# Antibody Fv variants against acyl carrier protein

Target, acyl carrier protein: MNRAQARAAVHLLIRHWLDEPVDFDDQNGLSELGLDRDDIEALLWRLEDRFDLGVLPREEQRALGQLERVDDLVQWLLEKARQNQD

Starting Fv, with VH and VL each numbered sequentially: VH: EVQLVQSGAEVKKPGSSVKVSCKASGGNFKFFAISWVRQAPGQGLEWMGGIDLLEGTINYAQKFQGRVTITADESTSTAYMELSSLRSEDTAVYYCARSDPKSPHLLASWGQGTLVTVSS VL: NFMLTQPHSVSESPGKTVTISCTRSSGKINPNNVYWYQQRPGSAPTTVIYRGINRPSGVPDRFSGSIDSSSNSASLTISGLKTEDEADYYCQSYDSSLGELVFGGGTKLTVL

Predicted complex (target, then binder):
């Protein structure tokens, strides 16, 4: 998986989650878009299931405490996809 | 609480088609993902396909590609599965099931099932 | 694409423990991509384990899931067997290469 693919997947999922055409880019804050911790957790689980990622519960909880912007979610997905292929 | 109520049992002739409905109540249907799973008498569960209204995608199992059509009507909160060119081997109970909102590959809520009998 | 293989039947006495295996035929099993359902005769399936090890609310803790990477398999373990546990059990995973849900062939549990 390359960055363009990861970015497209994250952006599509967020747009569908918000249920409206909202202008945002990679630098927008997740909370600024109205995504609370429960929403972000659900987005992580959907990405994990969609890409068959074996993410440990401890890693998920750490990510939830560190994810602030859309780009953070894109980078998280890229990192986990690379780890899963090893 | 999400409930799925399916249309009633049907008897069909070989070569015909069947369309089974699955009406959802509770929750927000436009965010649902609905799968169709069948079970022949005394046999196992077999995934036929599904529609994910949140992502706007439809997937069909390769075995049923070209014979199955899955649709949804958001105004009535109803999903449909149509199976064409019916054969006696298509005699089964057909279930609809809603994916869990947090884990989309978990089939968390199931309809009661619809018996479709194909006989000449 | 892959298949999930389960034993056709297992049996054990009340109060004992049974383990039902689910072996993935190709590709590495993902511990977060295993789901288990119980189906009693004439009823729709119900979830007993999701994402490998988690129990939905209302499922007794005598039901547990596990993953064995060395055998590329998942297991459902039911301890303290009760006659009401007599049912068919299915494992399921998602095949991301096909966009399909894959069920195991099912296991009939008999409690004697």
């Amino acid at each position: 998986m390359n960055r363009a693919q990861a970015r497209a997947a994250v952006h599509l999922l967020i747009r569908h989650w918000l249920d409206e055409p909202v202008d945002f880019d990679d630098q927008n804050g997740l909370s600024e878009l109205g995504l609370d911790r429960d929403d972000i957790e659900a987005l992580l689980w959907r990405l994990e299931d969609r890409f068959d990622l074996g993410v440990l519960p401890r890693e998920e909880q750490r990510a939830l405490g560190q994810l602030e912007r859309v780009d953070d979610l894109v980078q998280w997905l890229l990192e986990k996809a690379r780890q899963n292929q090893d | 609480e999400v409930q799925l109520v399916q249309s009633g049992a049907e008897v069909k002739k070989p070569g015909s088609s069947v369309k089974v409905s699955c009406k959802a109540s509770g929750g927000n249907f436009k965010f649902f993902a609905i799968s169709w799973v069948r079970q022949a008498p005394g046999q196992g569960l077999e995934w036929m396909g599904g529609i994910d209204l949140l992502e706007g995608t439809i997937n069909y199992a390769q075995k049923f590609q070209g014979r199955v059509t899955i649709t949804a009507d958001e105004s009535t909160s109803t999903a449909y599965m149509e199976l064409s060119s019916l054969r006696s081997e298509d005699t089964a109970v057909y279930y609809c099931a809603r994916s869990d909102p947090k884990s989309p590959h978990l089939l968390a809520s199931w309809g009661q099932g619809t018996l479709v009998t194909v006989s000449s | 694409n892959f298949m999930l293989t389960q034993p056709h039947s297992v049996s054990e006495s009340p109060g004992k423990t049974v383990t039902i295996s689910c072996t993935r035929s190709s590709g590495k099993i993902n511990p977060n991509n295993v789901y288990w359902y119980q189906q009693r005769p004439g009823s729709a399936p119900t979830t007993v384990i999701y994402r490998g090890i988690n129990r939905p609310s209302g499922v007794p803790d005598r039901f547990s899931g596990s993953i064995d990477s060395s055998s590329n398999s998942a297991s459902l373990t039911i301890s303290g067997l009760k006659t009401e546990d007599e049912a068919d059990y299915y494992c399921q995973s998602y095949d991301s290469s096909l966009g399909e849900l894959v069920f195991g062939g099912g296991t009939k549990l008999t409690v004697l």

All structures and effects on binding described here are computed by a model, not measured.

## VH H105R and VL R51W

Pairing VH H105R in CDR-H3 with VL R51W in CDR-L2 is predicted to impair binding. One loop gains a positive charge, while the other trades one for a bulky aromatic ring. Neither Fv is placed reliably on the target, so contacts cannot explain the result. The starting design remains the incumbent.

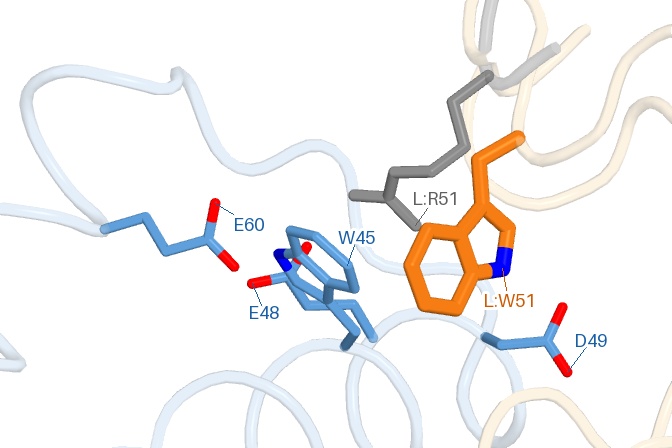
VL R51W near target W45, E48, D49 and E60, with the old side chain gray, the new one orange and target residues blue. Only one of the repeated predictions is pictured each time, with dashes for its possible hydrogen bonds; the text goes by what most predictions agree on, which may be fewer bonds.

## VH K30I/S103R

VH K30I/S103R is a poorer predicted binder than the incumbent. A branched hydrocarbon replaces lysine in CDR-H1, and a long cationic side chain replaces serine in CDR-H3. The docking stays uncertain, leaving the cause open.

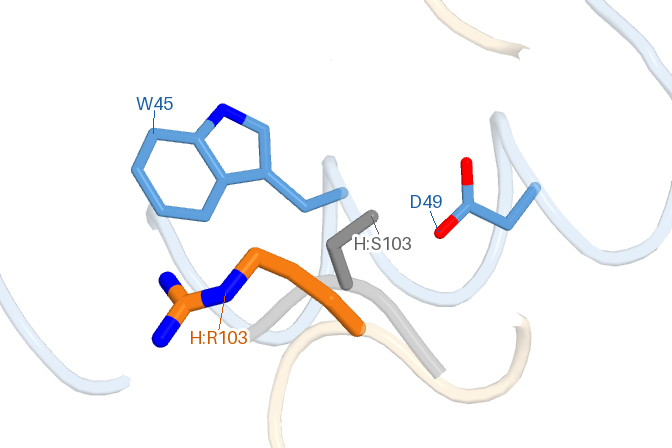
VH S103R beside target W45 and D49.

## VH K30I/K102L

With VH K30I/K102L, the modelled interface deteriorates. CDR-H1 and CDR-H3 each exchange a lysine for a hydrophobic residue. Shedding positive charge may be unhelpful against this acidic target, though there is no dependable structure to support that inference.

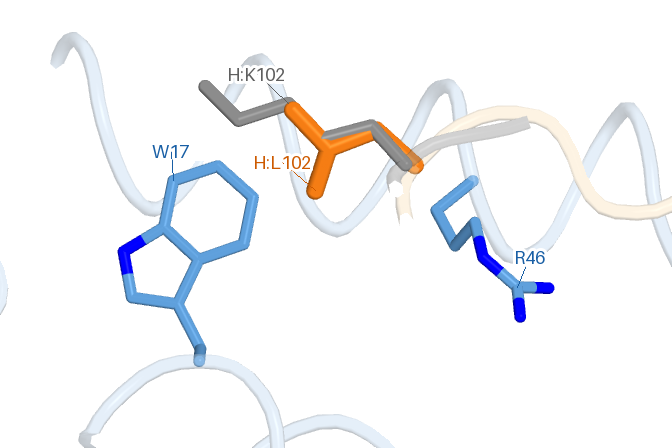
VH K102L with target W17 and R46, the old binder superimposed on the new pose.

## VH S103D and VL S96P

The combination of VH S103D and VL S96P is predicted to impair binding. Aspartate adds negative charge to CDR-H3, and proline restricts the backbone of CDR-L3. The model again settles on no clear arrangement of the complex.

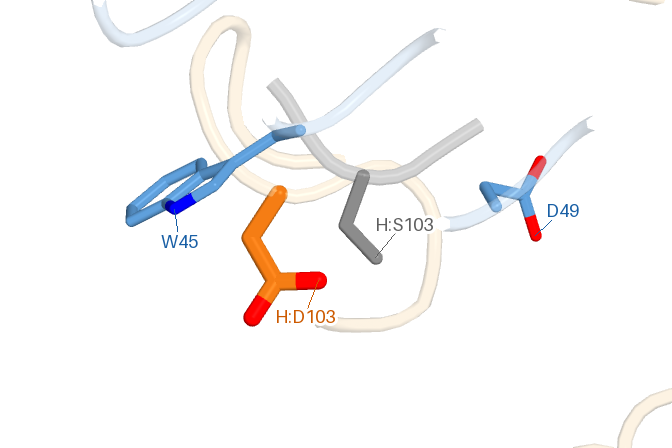
VH S103D near target W45 and D49.

## VH K30R/S103D

VH K30R/S103D makes a poorer predicted binder. Arginine preserves the charge in CDR-H1 while offering more hydrogen-bond donors. The CDR-H3 aspartate is shared with the previous variant, but without trustworthy contacts or a single mutant it cannot be assigned the blame.

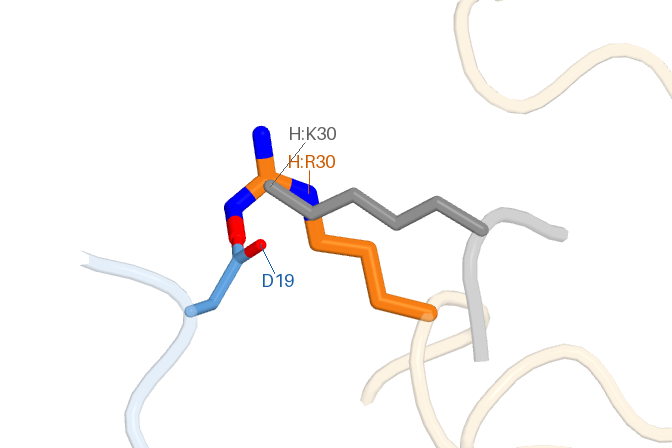
VH K30R next to target D19.

## VH K30R/S103N and VL N33L

The modelled interface deteriorates with VH K30R/S103N and VL N33L. This time VH position 103 takes a neutral amide, while CDR-L1 loses one to leucine. How the Fv sits on the target is still unresolved, and the starting design stays.

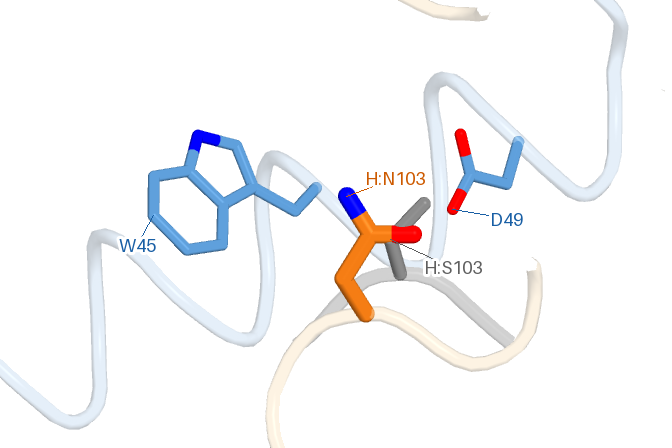
VH S103N alongside target W45 and D49.

## VH K30R/H105N and VL N33L

Together, VH K30R/H105N and VL N33L are predicted to improve binding, and this variant becomes the incumbent. The complex now has a well-defined geometry. VH R30 forms a salt bridge with D19 in a target loop, VL L33 rests against target D49 and D52, and VH N105 in CDR-H3 just reaches that same D49.

The previous variant also carries VH R30 and VL L33. The difference therefore lies in CDR-H3: introducing VH N105, keeping VH S103, or both.

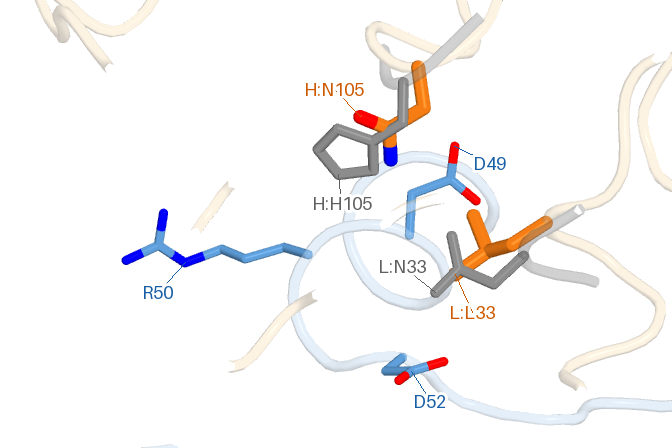
VL N33L and VH H105N with target D49, R50 and D52.

## VH E55K and VL S96W

VH E55K with VL S96W is a far poorer predicted binder. In the incumbent, VH E55 in CDR-H2 makes salt bridges with target R46 and R50, while VL S96 lies against target D52 and hydrogen-bonds to it.

The variant can no longer be docked with confidence. Lysine would plausibly repel the arginines, and tryptophan may be too large for the serine's place; either could account for the loss.

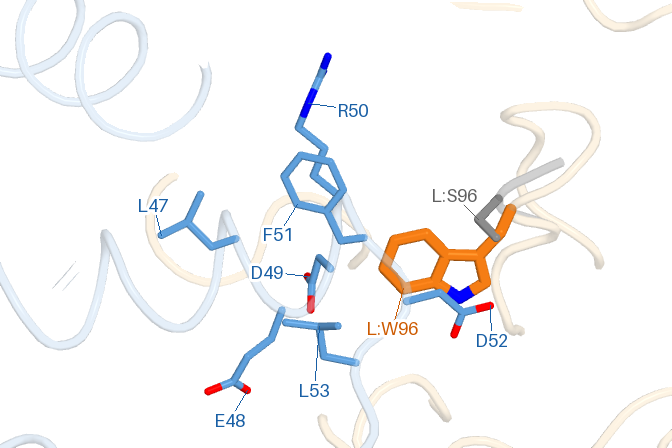
VL S96W beside target L47 through L53, the variant overlaid on the earlier design's pose.

## VH F31K/E55Q

With VH F31K/E55Q, the modelled interface improves greatly, and both mutations are carried forward. In CDR-H1, VH F31 only grazes target H16, W17 and D19. Lysine instead lies along target W17 and hydrogen-bonds to its backbone, while its own backbone bonds to target R46. This suits a side chain with a nonpolar stem and a hydrogen-donating tip. VH Q55 gives up the salt bridges to target R46 and R50 for a hydrogen bond to H16.

Elsewhere, VH R30 gains hydrogen bonds to the backbone of target H16 and W17, and VH N105 gains one to D49. Target D52 loses its packing with VL L33 and its hydrogen bond with VL S96. A firmer hold on the target's helix end at H16 and W17 may outweigh those losses, although neither mutation is tested alone.

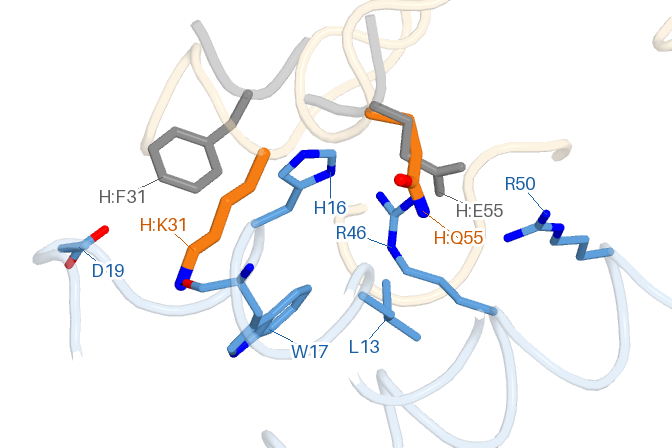
VH F31K/E55Q among target L13, H16, W17, D19, R46 and R50.

## VH K31Q and VL N32L

Combining VH K31Q with VL N32L is predicted to impair binding severely. The variant removes the lysine that engages target W17, along with the CDR-L1 amide that hydrogen-bonds to the backbone of target V55. Glutamine lacks lysine's charge, and leucine's side chain cannot hydrogen-bond. Weakening both attachments may be why the complex becomes poorly defined.

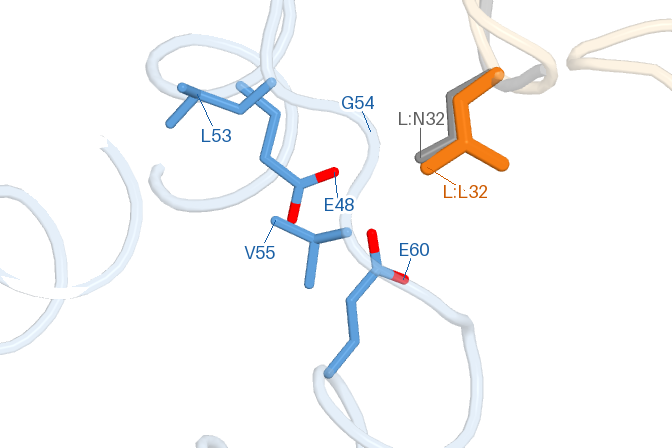
VL N32L near target E48, L53, G54, V55 and E60, the variant overlaid on the earlier design's pose.

## VH Q55E/S103A and VL L33R

VH Q55E/S103A plus VL L33R yields a poorer predicted binder. VH E55 exchanges the hydrogen bond to target H16 for salt bridges with R46 and R50, and VH A103 brushes target W45 much as serine does. Where VL L33 simply rests on target D49, arginine bonds to its backbone and forms salt bridges with D49 and D52.

However, VL R51 loses its own salt bridge to target D49. The two binder arginines may compete for that carboxylate, a reminder that added charge pairs need not bring a net gain.

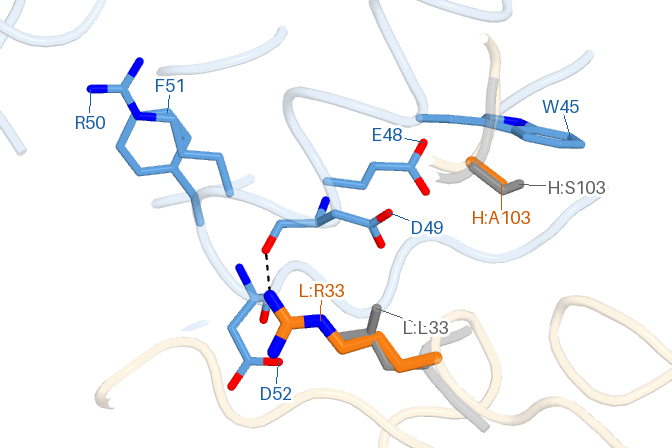
VL L33R and VH S103A with target W45 and E48 through D52.

## VH P101N and VL Y94R

Predicted binding is essentially unchanged by VH P101N and VL Y94R, so the incumbent stays. In CDR-H3, a backbone hydrogen bond to target R46 gives way to glancing contacts with W17, A42 and R46. In CDR-L3, arginine turns a marginal contact with target D49 into a hydrogen bond to its backbone, and VL S96 settles against target D52. The gains and the loss may cancel.

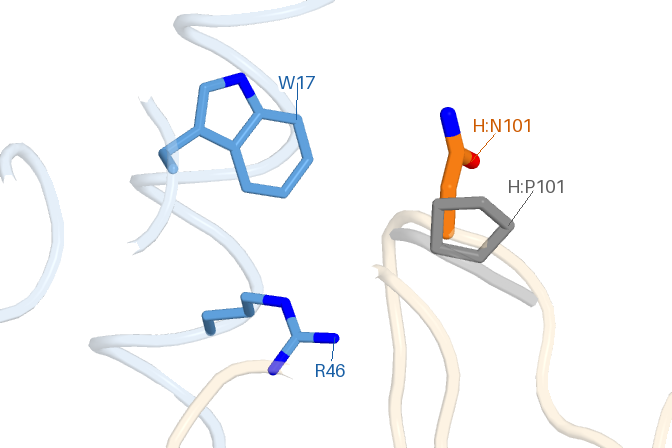
VH P101N beside target W17 and R46.

## VH N105S and VL L33I/R51K

The modelled interface deteriorates sharply with VH N105S and VL L33I/R51K. VH S105 still hydrogen-bonds to target D49, now through its backbone too, and VL I33 preserves the packing there. The clearest change is at VL position 51, where arginine pairs with target E48, D49 and E60. Lysine keeps the contact with target W45 but pairs only with E48.

Arginine's broad guanidinium group probably spans this acidic cluster better, though the mutations are not separated. VH R30 also loses its bond to the target W17 backbone, while VH P104 gains contact with D49.

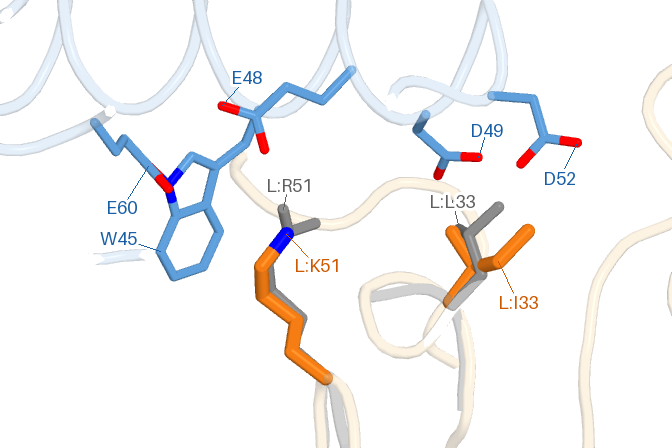
VL L33I/R51K with target W45, E48, D49, D52 and E60.

## VH Q55E/N105H

VH Q55E/N105H leaves predicted binding about level and is not kept. VH E55 swaps the hydrogen bond to target H16 for a salt bridge with R46. VH H105 retains the hydrogen bond to target D49 and adds packing. Meanwhile, the backbones of VH K31 and P101 lose their bonds to target R46, possibly offsetting any benefit.

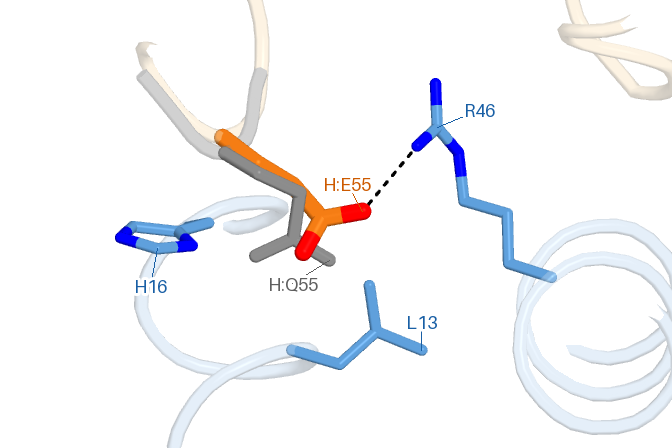
VH Q55E near target L13, H16 and R46.

## VH D52W/L54W and VL S96E

Introducing VH D52W/L54W and VL S96E gives a much poorer predicted binder, with no reliable placement on the target. In the incumbent's CDR-H2, VH D52 forms a salt bridge with target R46, and VH L54 nestles against H16, W17 and R46. The tryptophans remove that charge and may overcrowd the site. VL S96 lightly contacts target D49, R50 and D52, a mostly acidic patch that could repel glutamate.

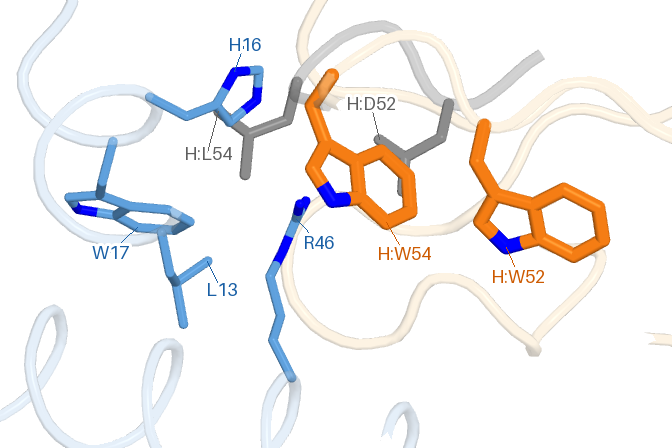
VH D52W/L54W with target L13, H16, W17 and R46.

## VH F32T/Q55E

VH F32T/Q55E is predicted to improve binding and replaces the incumbent. VH E55 again trades the hydrogen bond to target H16 for a salt bridge with R46, but here the backbone bonds from VH K31 and P101 to that arginine survive.

Neither phenylalanine nor threonine at VH position 32 makes a steady target contact. Since Q55E brings no improvement in its other combinations, threonine may help indirectly, perhaps by shaping CDR-H1. The contacts do not settle this.

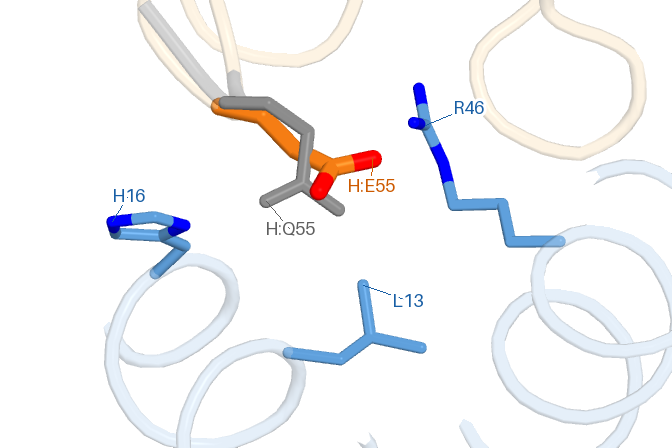
VH Q55E alongside target L13, H16 and R46.

## VH K30R/F31K/F32T/H105N and VL N33L

This last incumbent is the best of the series and a far better predicted binder than the start. It carries VH K30R/F31K/F32T/H105N and VL N33L, with VH position 55 back at glutamate.

Its sequence: VH: EVQLVQSGAEVKKPGSSVKVSCKASGGNFRKTAISWVRQAPGQGLEWMGGIDLLEGTINYAQKFQGRVTITADESTSTAYMELSSLRSEDTAVYYCARSDPKSPNLLASWGQGTLVTVSS VL: NFMLTQPHSVSESPGKTVTISCTRSSGKINPNLVYWYQQRPGSAPTTVIYRGINRPSGVPDRFSGSIDSSSNSASLTISGLKTEDEADYYCQSYDSSLGELVFGGGTKLTVL

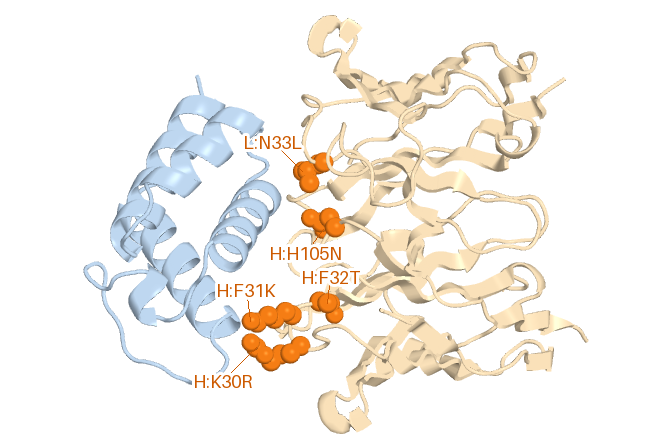
The final complex, with the target pale blue, the binder pale orange and side chains that differ from the start as orange spheres.

## What the predictions favor

Around target H16, W17 and D19, the predictions favor long, cationic hydrogen-bond donors, VH R30 and K31. Target R46 calls for the opposite charge, supplied by VH D52 and E55, along with backbone bonds from VH K31 and P101 and compact nonpolar packing from VH L54 and P104. Glutamine is also accommodated at VH position 55.

Around target W45, the favored side chains combine packing with positive charge: VH K102 reaches target D38 and E41, and VL R51 reaches E48, D49 and E60, while VL Y50 adds aromatic contact. VH N105 and VL L33 offer target D49 a hydrogen bond and a packing surface. The amides of VL N30 and N32 hold the target loop from D52 to V55.

The warnings come from combined mutations, so each is tentative. The predictions disfavor lysine at VH position 55, tryptophans at VH positions 52 and 54, a competing arginine at VL position 33, and replacing VL R51, N32 or S96. Every variant that replaces VH K102 or S103 also fares worse. Although the target is acidic overall, the modelled interface does best when charge is matched patch by patch and backbone hydrogen bonds are preserved.